The target is an HTH luxR-type domain-containing protein from Bacteroidota.

Target sequence: MYTGRYWVHLNMHHIPFSAPSVIVFNQRELMILNMIAEGLTNKEIGEKVFSSKRTVDSIRISMLRKSKSRNTAALIACSFRLGILT

Starting minibinder sequence: MPRRIRVRARLDPETGLLILRMEDEEGRENVIIVPYEADLERTLEEVERALRSKIGEEDAREFARELEEALEEAEERQ

All structures and outcomes described here were computed, and none was verified by experiment.

The binder variant p.Leu11Pro/p.Glu14Asp was predicted to be severely damaging relative to the starting design, the first baseline. Leu11, in the first strand, had no stable target contact, while Glu14, in a loop, formed a salt bridge with target Arg81. The variant could not be placed reliably on the target. Proline may have disrupted the strand's hydrogen bonding, or the shorter aspartate may have fallen short of Arg81.

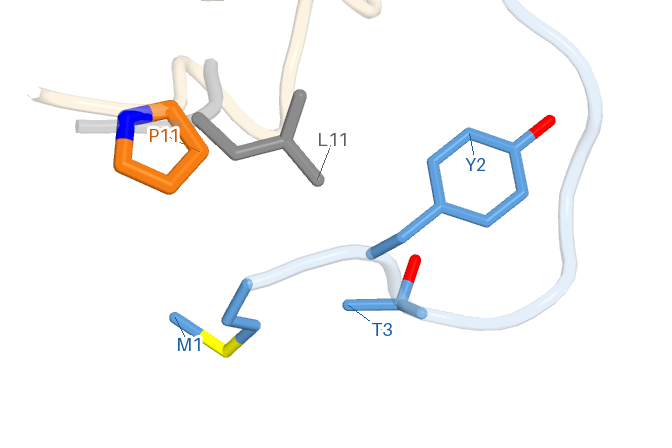
p.Leu11Pro laid onto the baseline pose near target Met1, Tyr2 and Thr3, with the old side chain gray, the new one orange and target residues blue. These views use one predicted model apiece and draw its polar contacts as dashes; some don't hold up in repeat predictions, and the text doesn't count them.

Severe damage was also predicted for p.Val31Ala/p.Ile32Val, in the binder's third strand. Val31 had paired its backbone with target Phe25 and rested its side chain against target Leu30 and Ile84, while Ile32 lay against target Val24. No dependable complex emerged. Both replacements removed hydrophobic bulk, which may have left the strand pairing poorly supported.

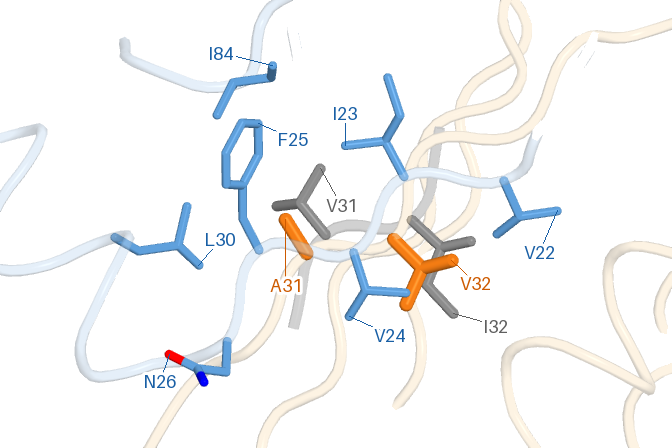
p.Val31Ala/p.Ile32Val overlaid on the baseline pose, with the target's Val22 to Asn26 stretch, Leu30 and Ile84.

The single replacement p.Lys54Ala was predicted to be damaging. Lys54, in the binder's first helix, had no persistent target contact in this baseline, so the contacts did not explain why the variant's placement became uncertain.

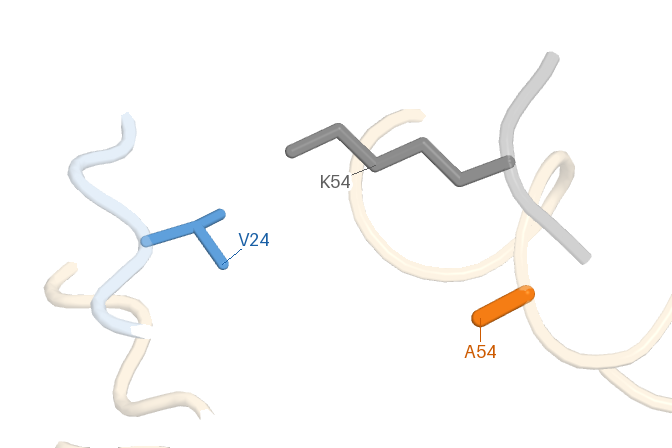
p.Lys54Ala superimposed on the baseline pose beside target Val24.

For p.Asp12Glu/p.Ile19Val, the predicted effect was damaging. Binder Asp12 had formed a salt bridge with target Arg81 and touched target Leu82, which Ile19 also reached from the second strand. The model found no convincing arrangement for the variant. Charge and hydrophobic character were both preserved, suggesting that side-chain length mattered at one or both positions.

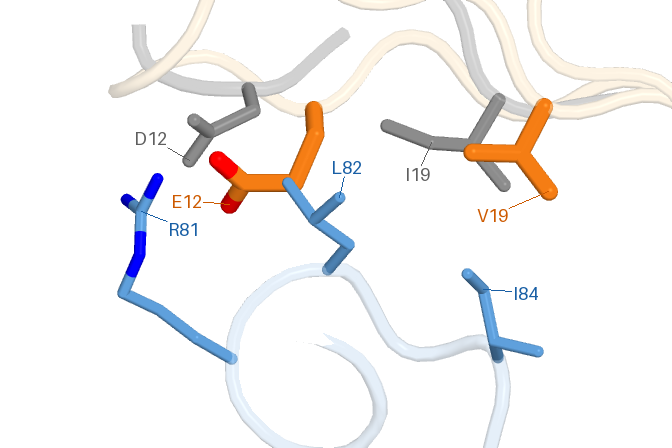
p.Asp12Glu/p.Ile19Val laid onto the baseline pose near target Arg81, Leu82 and Ile84.

In the second strand, p.Arg21His was predicted to be damaging. Binder Arg21 had hydrogen-bonded to the backbone of target Gly83 and Ile84, and with histidine the complex was no longer well defined. Arginine's long reach and hydrogen-bond donors suit exposed backbone carbonyls, and the shorter, mostly neutral histidine probably could not stand in for it.

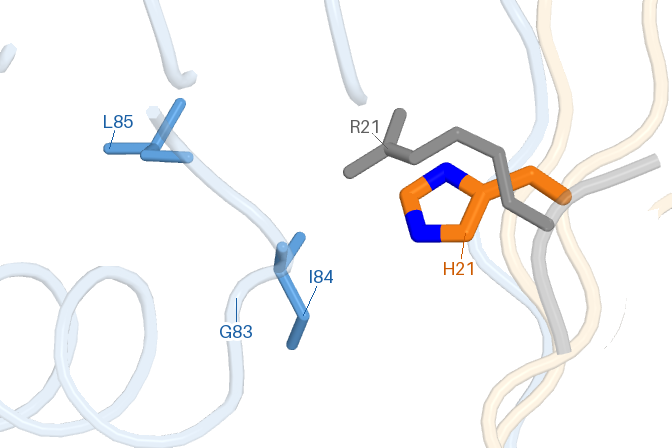
p.Arg21His overlaid on the baseline pose beside target Gly83, Ile84 and Leu85.

The variant p.Asp12Trp/p.Pro13Leu/p.Val31Phe was predicted to be highly damaging, and its position on the target was unresolved. Tryptophan removed the charge that paired binder Asp12 with target Arg81. Phenylalanine put a large ring where Val31 had fitted against target Leu30 and Ile84, possibly crowding them. Pro13 had no regular target contact but may have shaped its loop. The three effects could not be separated.

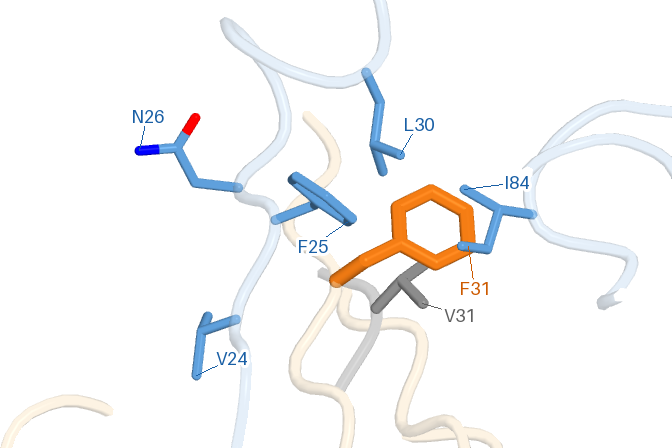
p.Val31Phe superimposed on the baseline pose among target Val24, Phe25, Asn26, Leu30 and Ile84.

The loop replacement p.Thr15Ser was predicted to be advantageous, and this variant became the baseline. Binder Thr15 had only grazed target Arg81 and Leu82; serine grazed Leu82 alone, and the binder shifted on the target. Losing a methyl group may have let the loop settle differently, although such faint contacts did not account for the gain.

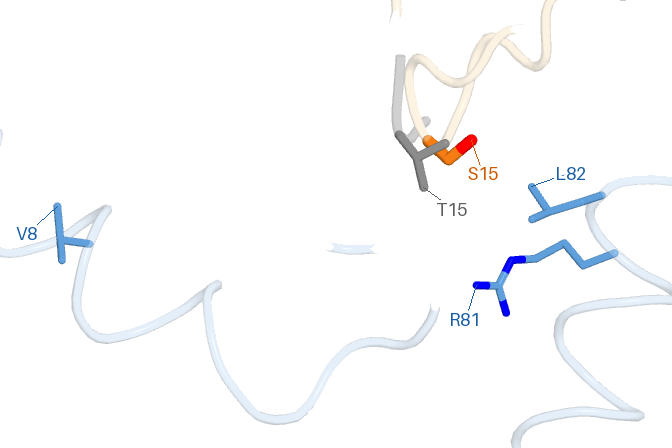
p.Thr15Ser with target Val8, Arg81 and Leu82.

On this new baseline, p.Arg10Gln was predicted to be severely damaging. Arg10, in the binder's first strand, had hydrogen-bonded to the backbone of target Leu82, and the glutamine variant had no reliable placement. Glutamine can also donate hydrogen bonds, so the result suggested a need for arginine's length or positive charge, much as at position 21.

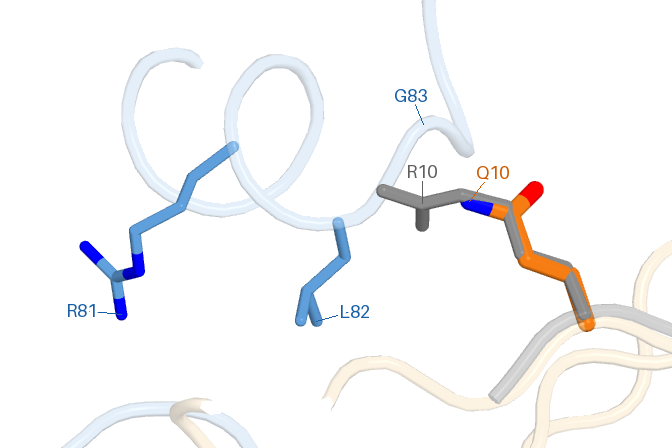
p.Arg10Gln laid onto the baseline pose near target Arg81, Leu82 and Gly83.

The combination p.Ile19Pro/p.Glu46Arg/p.Lys54Gln was predicted to be highly damaging. These binder residues had only brushed target Leu82, Val22 and Val24, respectively, yet the variant gave no credible complex. Proline within the second strand was a plausible cause, though the altered charges on the first helix could also have contributed.

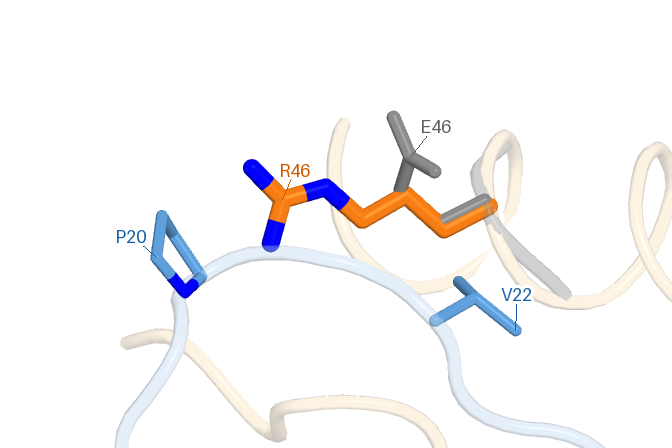
p.Glu46Arg overlaid on the baseline pose near target Pro20 and Val22.

An advantageous effect was predicted for p.Asn30Met/p.Glu45Ser/p.Leu51Ala, which was carried forward as the baseline. In the binder's third strand, Asn30 had lain against target Asn26, whereas methionine turned to target Val24, a suitable partner for a flexible nonpolar side chain. Helix positions 45 and 51 had no lasting target contact before or after. As the binder shifted, its Ala50 met target Val22 and its Pro35 lost target Ser21. Methionine offered the most direct explanation, but it was not tested alone.

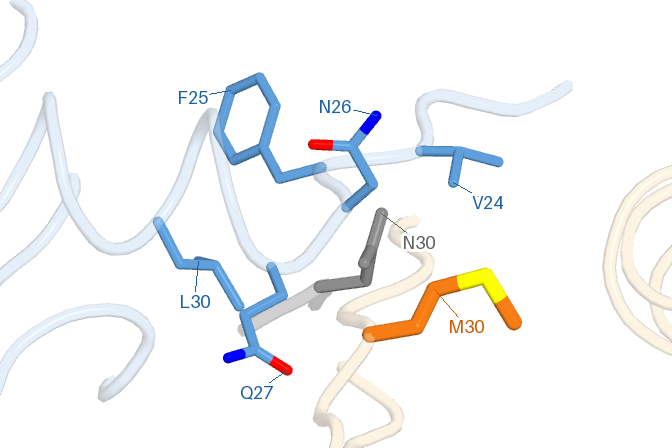
p.Asn30Met beside target Val24, Phe25, Asn26, Gln27 and Leu30.

The variant p.Arg21Lys/p.Met30Ala was predicted to be severely damaging, with no trustworthy placement. Lysine kept the charge of binder Arg21 but lacked the guanidinium group suited to the backbone of target Gly83 and Ile84. Alanine removed most of the side chain that had covered target Val24. Either loss could have been responsible.

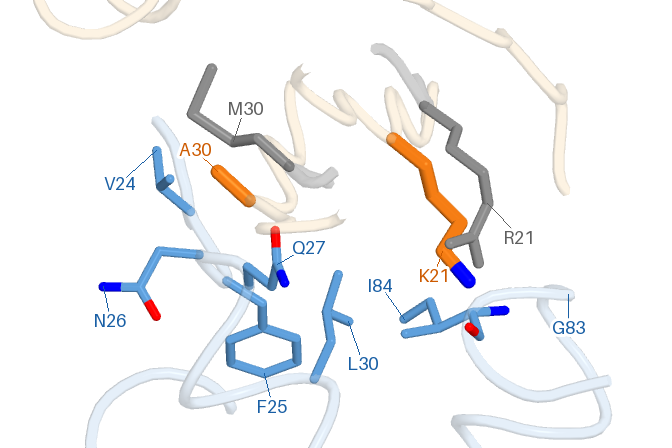
p.Arg21Lys/p.Met30Ala superimposed on the baseline pose, with target residues including Val24, Gly83 and Ile84.

The third-strand pair p.Glu29Arg/p.Ile33Leu was predicted to be tolerated, leaving the outcome about level and the baseline unchanged. Binder Arg29 kept the backbone hydrogen bonds to target Gln27 and added a contact with target Leu30. Leu33 kept the backbone pairing with target Ile23 and the contacts with Ile23 and Ile84, but lost target Phe25. The binder sat differently overall. Backbone bonding probably helped position 29 accept a charge reversal, while leucine preserved the hydrophobic character of position 33.

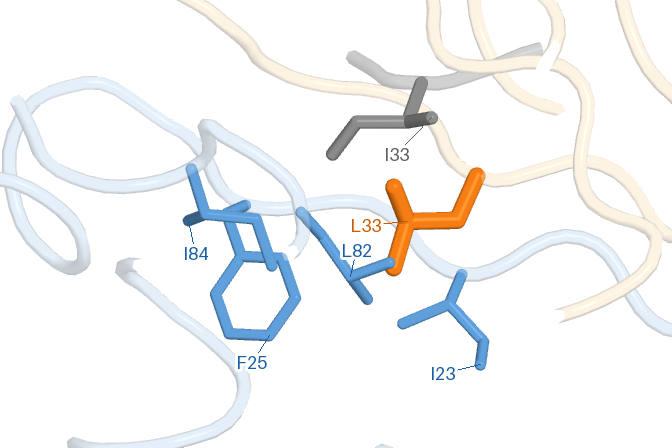
p.Ile33Leu among target Ile23, Phe25, Leu82 and Ile84.

At binder position 54, p.Lys54Leu was predicted to be damaging. In this baseline Lys54 lay against target Val24, which leucine scarcely reached. The binder shifted, and a new contact between its Tyr36 and target Met12 did not compensate. Together with the alanine result, this suggested that lysine's length or charge suited the position better than a shorter nonpolar side chain.

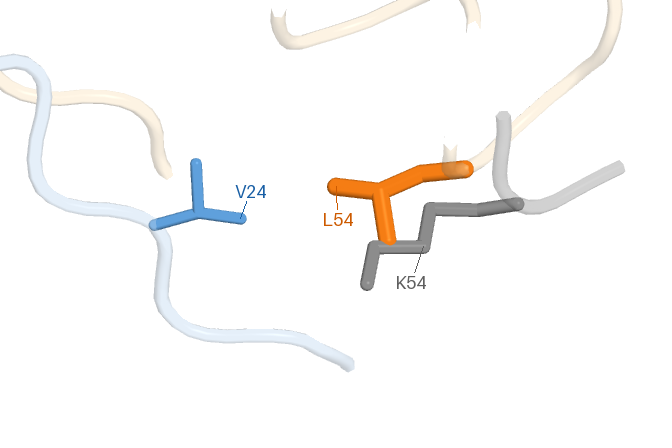
p.Lys54Leu beside target Val24.

For p.Val31Thr/p.Ile33Leu, the prediction was severely damaging. These binder positions had paired with the backbone of target Phe25 and Ile23 and shared contact with target Ile84, but the variant's placement was uncertain. Because Leu33 had been tolerated alongside Arg29, threonine was the likelier cause. It resembles valine in shape but would bring a hydroxyl against the nonpolar target Leu30 and Ile84.

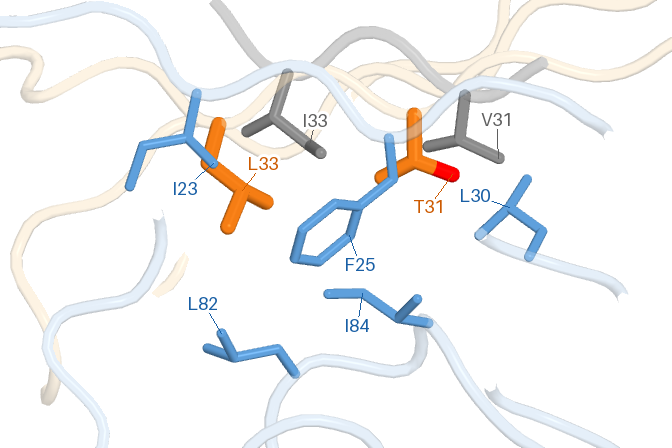
p.Val31Thr/p.Ile33Leu with target Ile23, Phe25, Leu30, Leu82 and Ile84.

The variant p.Arg28Lys/p.Ile33Asn was predicted to be highly damaging and yielded no well-defined complex. Binder Arg28 had rested against target Gln27, and Ile33 against target Ile23, Phe25 and Ile84. A polar amide in that hydrophobic patch seemed more disruptive than exchanging one basic residue for another, though neither replacement was isolated.

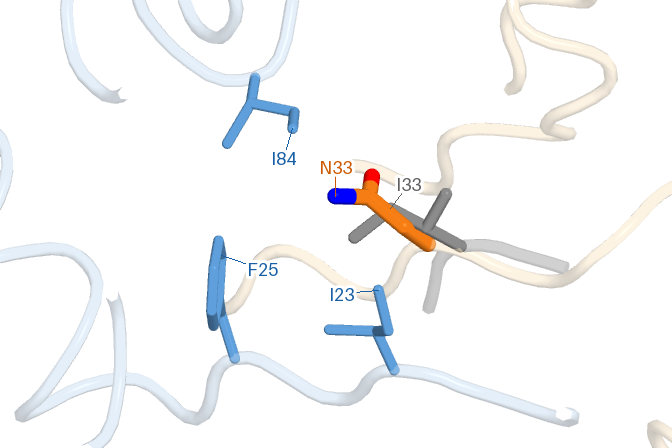
p.Ile33Asn laid onto the baseline pose among target Ile23, Phe25 and Ile84.

The pair p.Glu29Gln/p.Ala74Leu was predicted to be strongly advantageous and became the baseline. Binder Gln29 retained glutamate's backbone hydrogen bonds to target Gln27. Position 74, in the second helix, had no stable target contact with either side chain, and binder Ala50 lost its contact with target Val22. The contacts therefore did not explain the gain. Removing a negative charge at the interface may have helped, or leucine may have steadied the binder's fold.

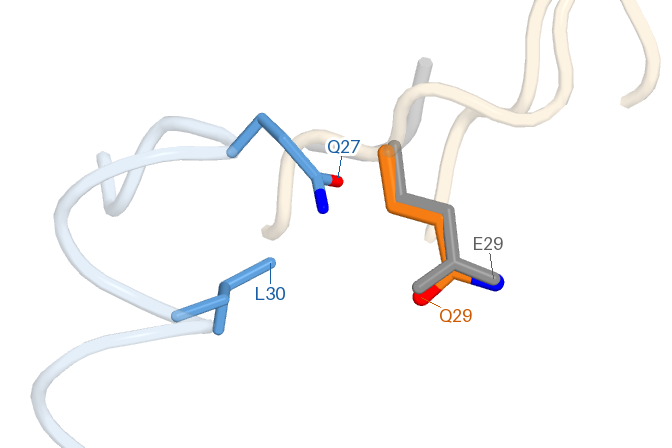
p.Glu29Gln beside target Gln27 and Leu30.

This was the best design overall, carrying p.Thr15Ser/p.Glu29Gln/p.Asn30Met/p.Glu45Ser/p.Leu51Ala/p.Ala74Leu. It was predicted to be far better than the starting design, with a confidently modelled interface.

Final sequence: MPRRIRVRARLDPESGLLILRMEDEEGRQMVIIVPYEADLERTLSEVERAARSKIGEEDAREFARELEEALEELEERQ

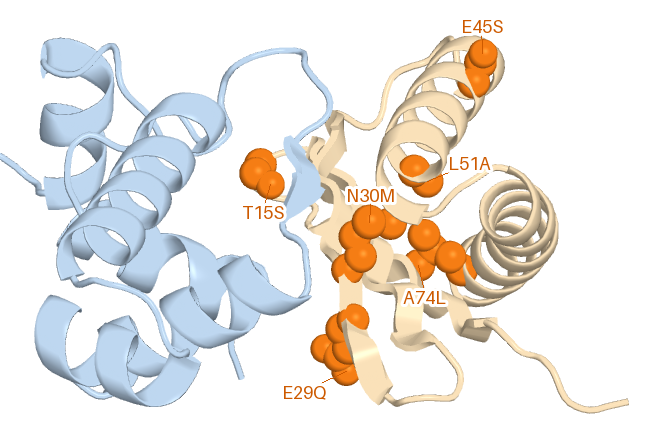
The final complex, with the target pale blue, the binder pale orange and side chains that differ from the start as orange spheres.

The predictions favored a binder whose third strand paired with the target's Ile23 to Phe25 strand and adjoining Gln27, through the backbone of binder positions 33, 31 and 29. This strand suited nonpolar side chains: valine at 31 against target Leu30 and Ile84, and isoleucine, or possibly leucine, at 33 against target Ile23 and Ile84. Binder Met30, Ile32 and Lys54 covered target Val24, while Val34 and Val47 covered target Val22. Position 29 was more permissive, with glutamine in the best design.

Near the target's C-terminus, the predictions favored arginines at binder positions 10 and 21 to reach the backbone of Leu82 to Ile84. They also favored keeping binder Asp12 opposite target Arg81, and Leu17 and Ile19 against target Leu82. They argued against replacing either arginine or shortening Lys54. Less certainly, because these replacements came in combinations, they disfavored proline within the strands, polar residues at 31 or 33, and a smaller or much larger side chain at 31.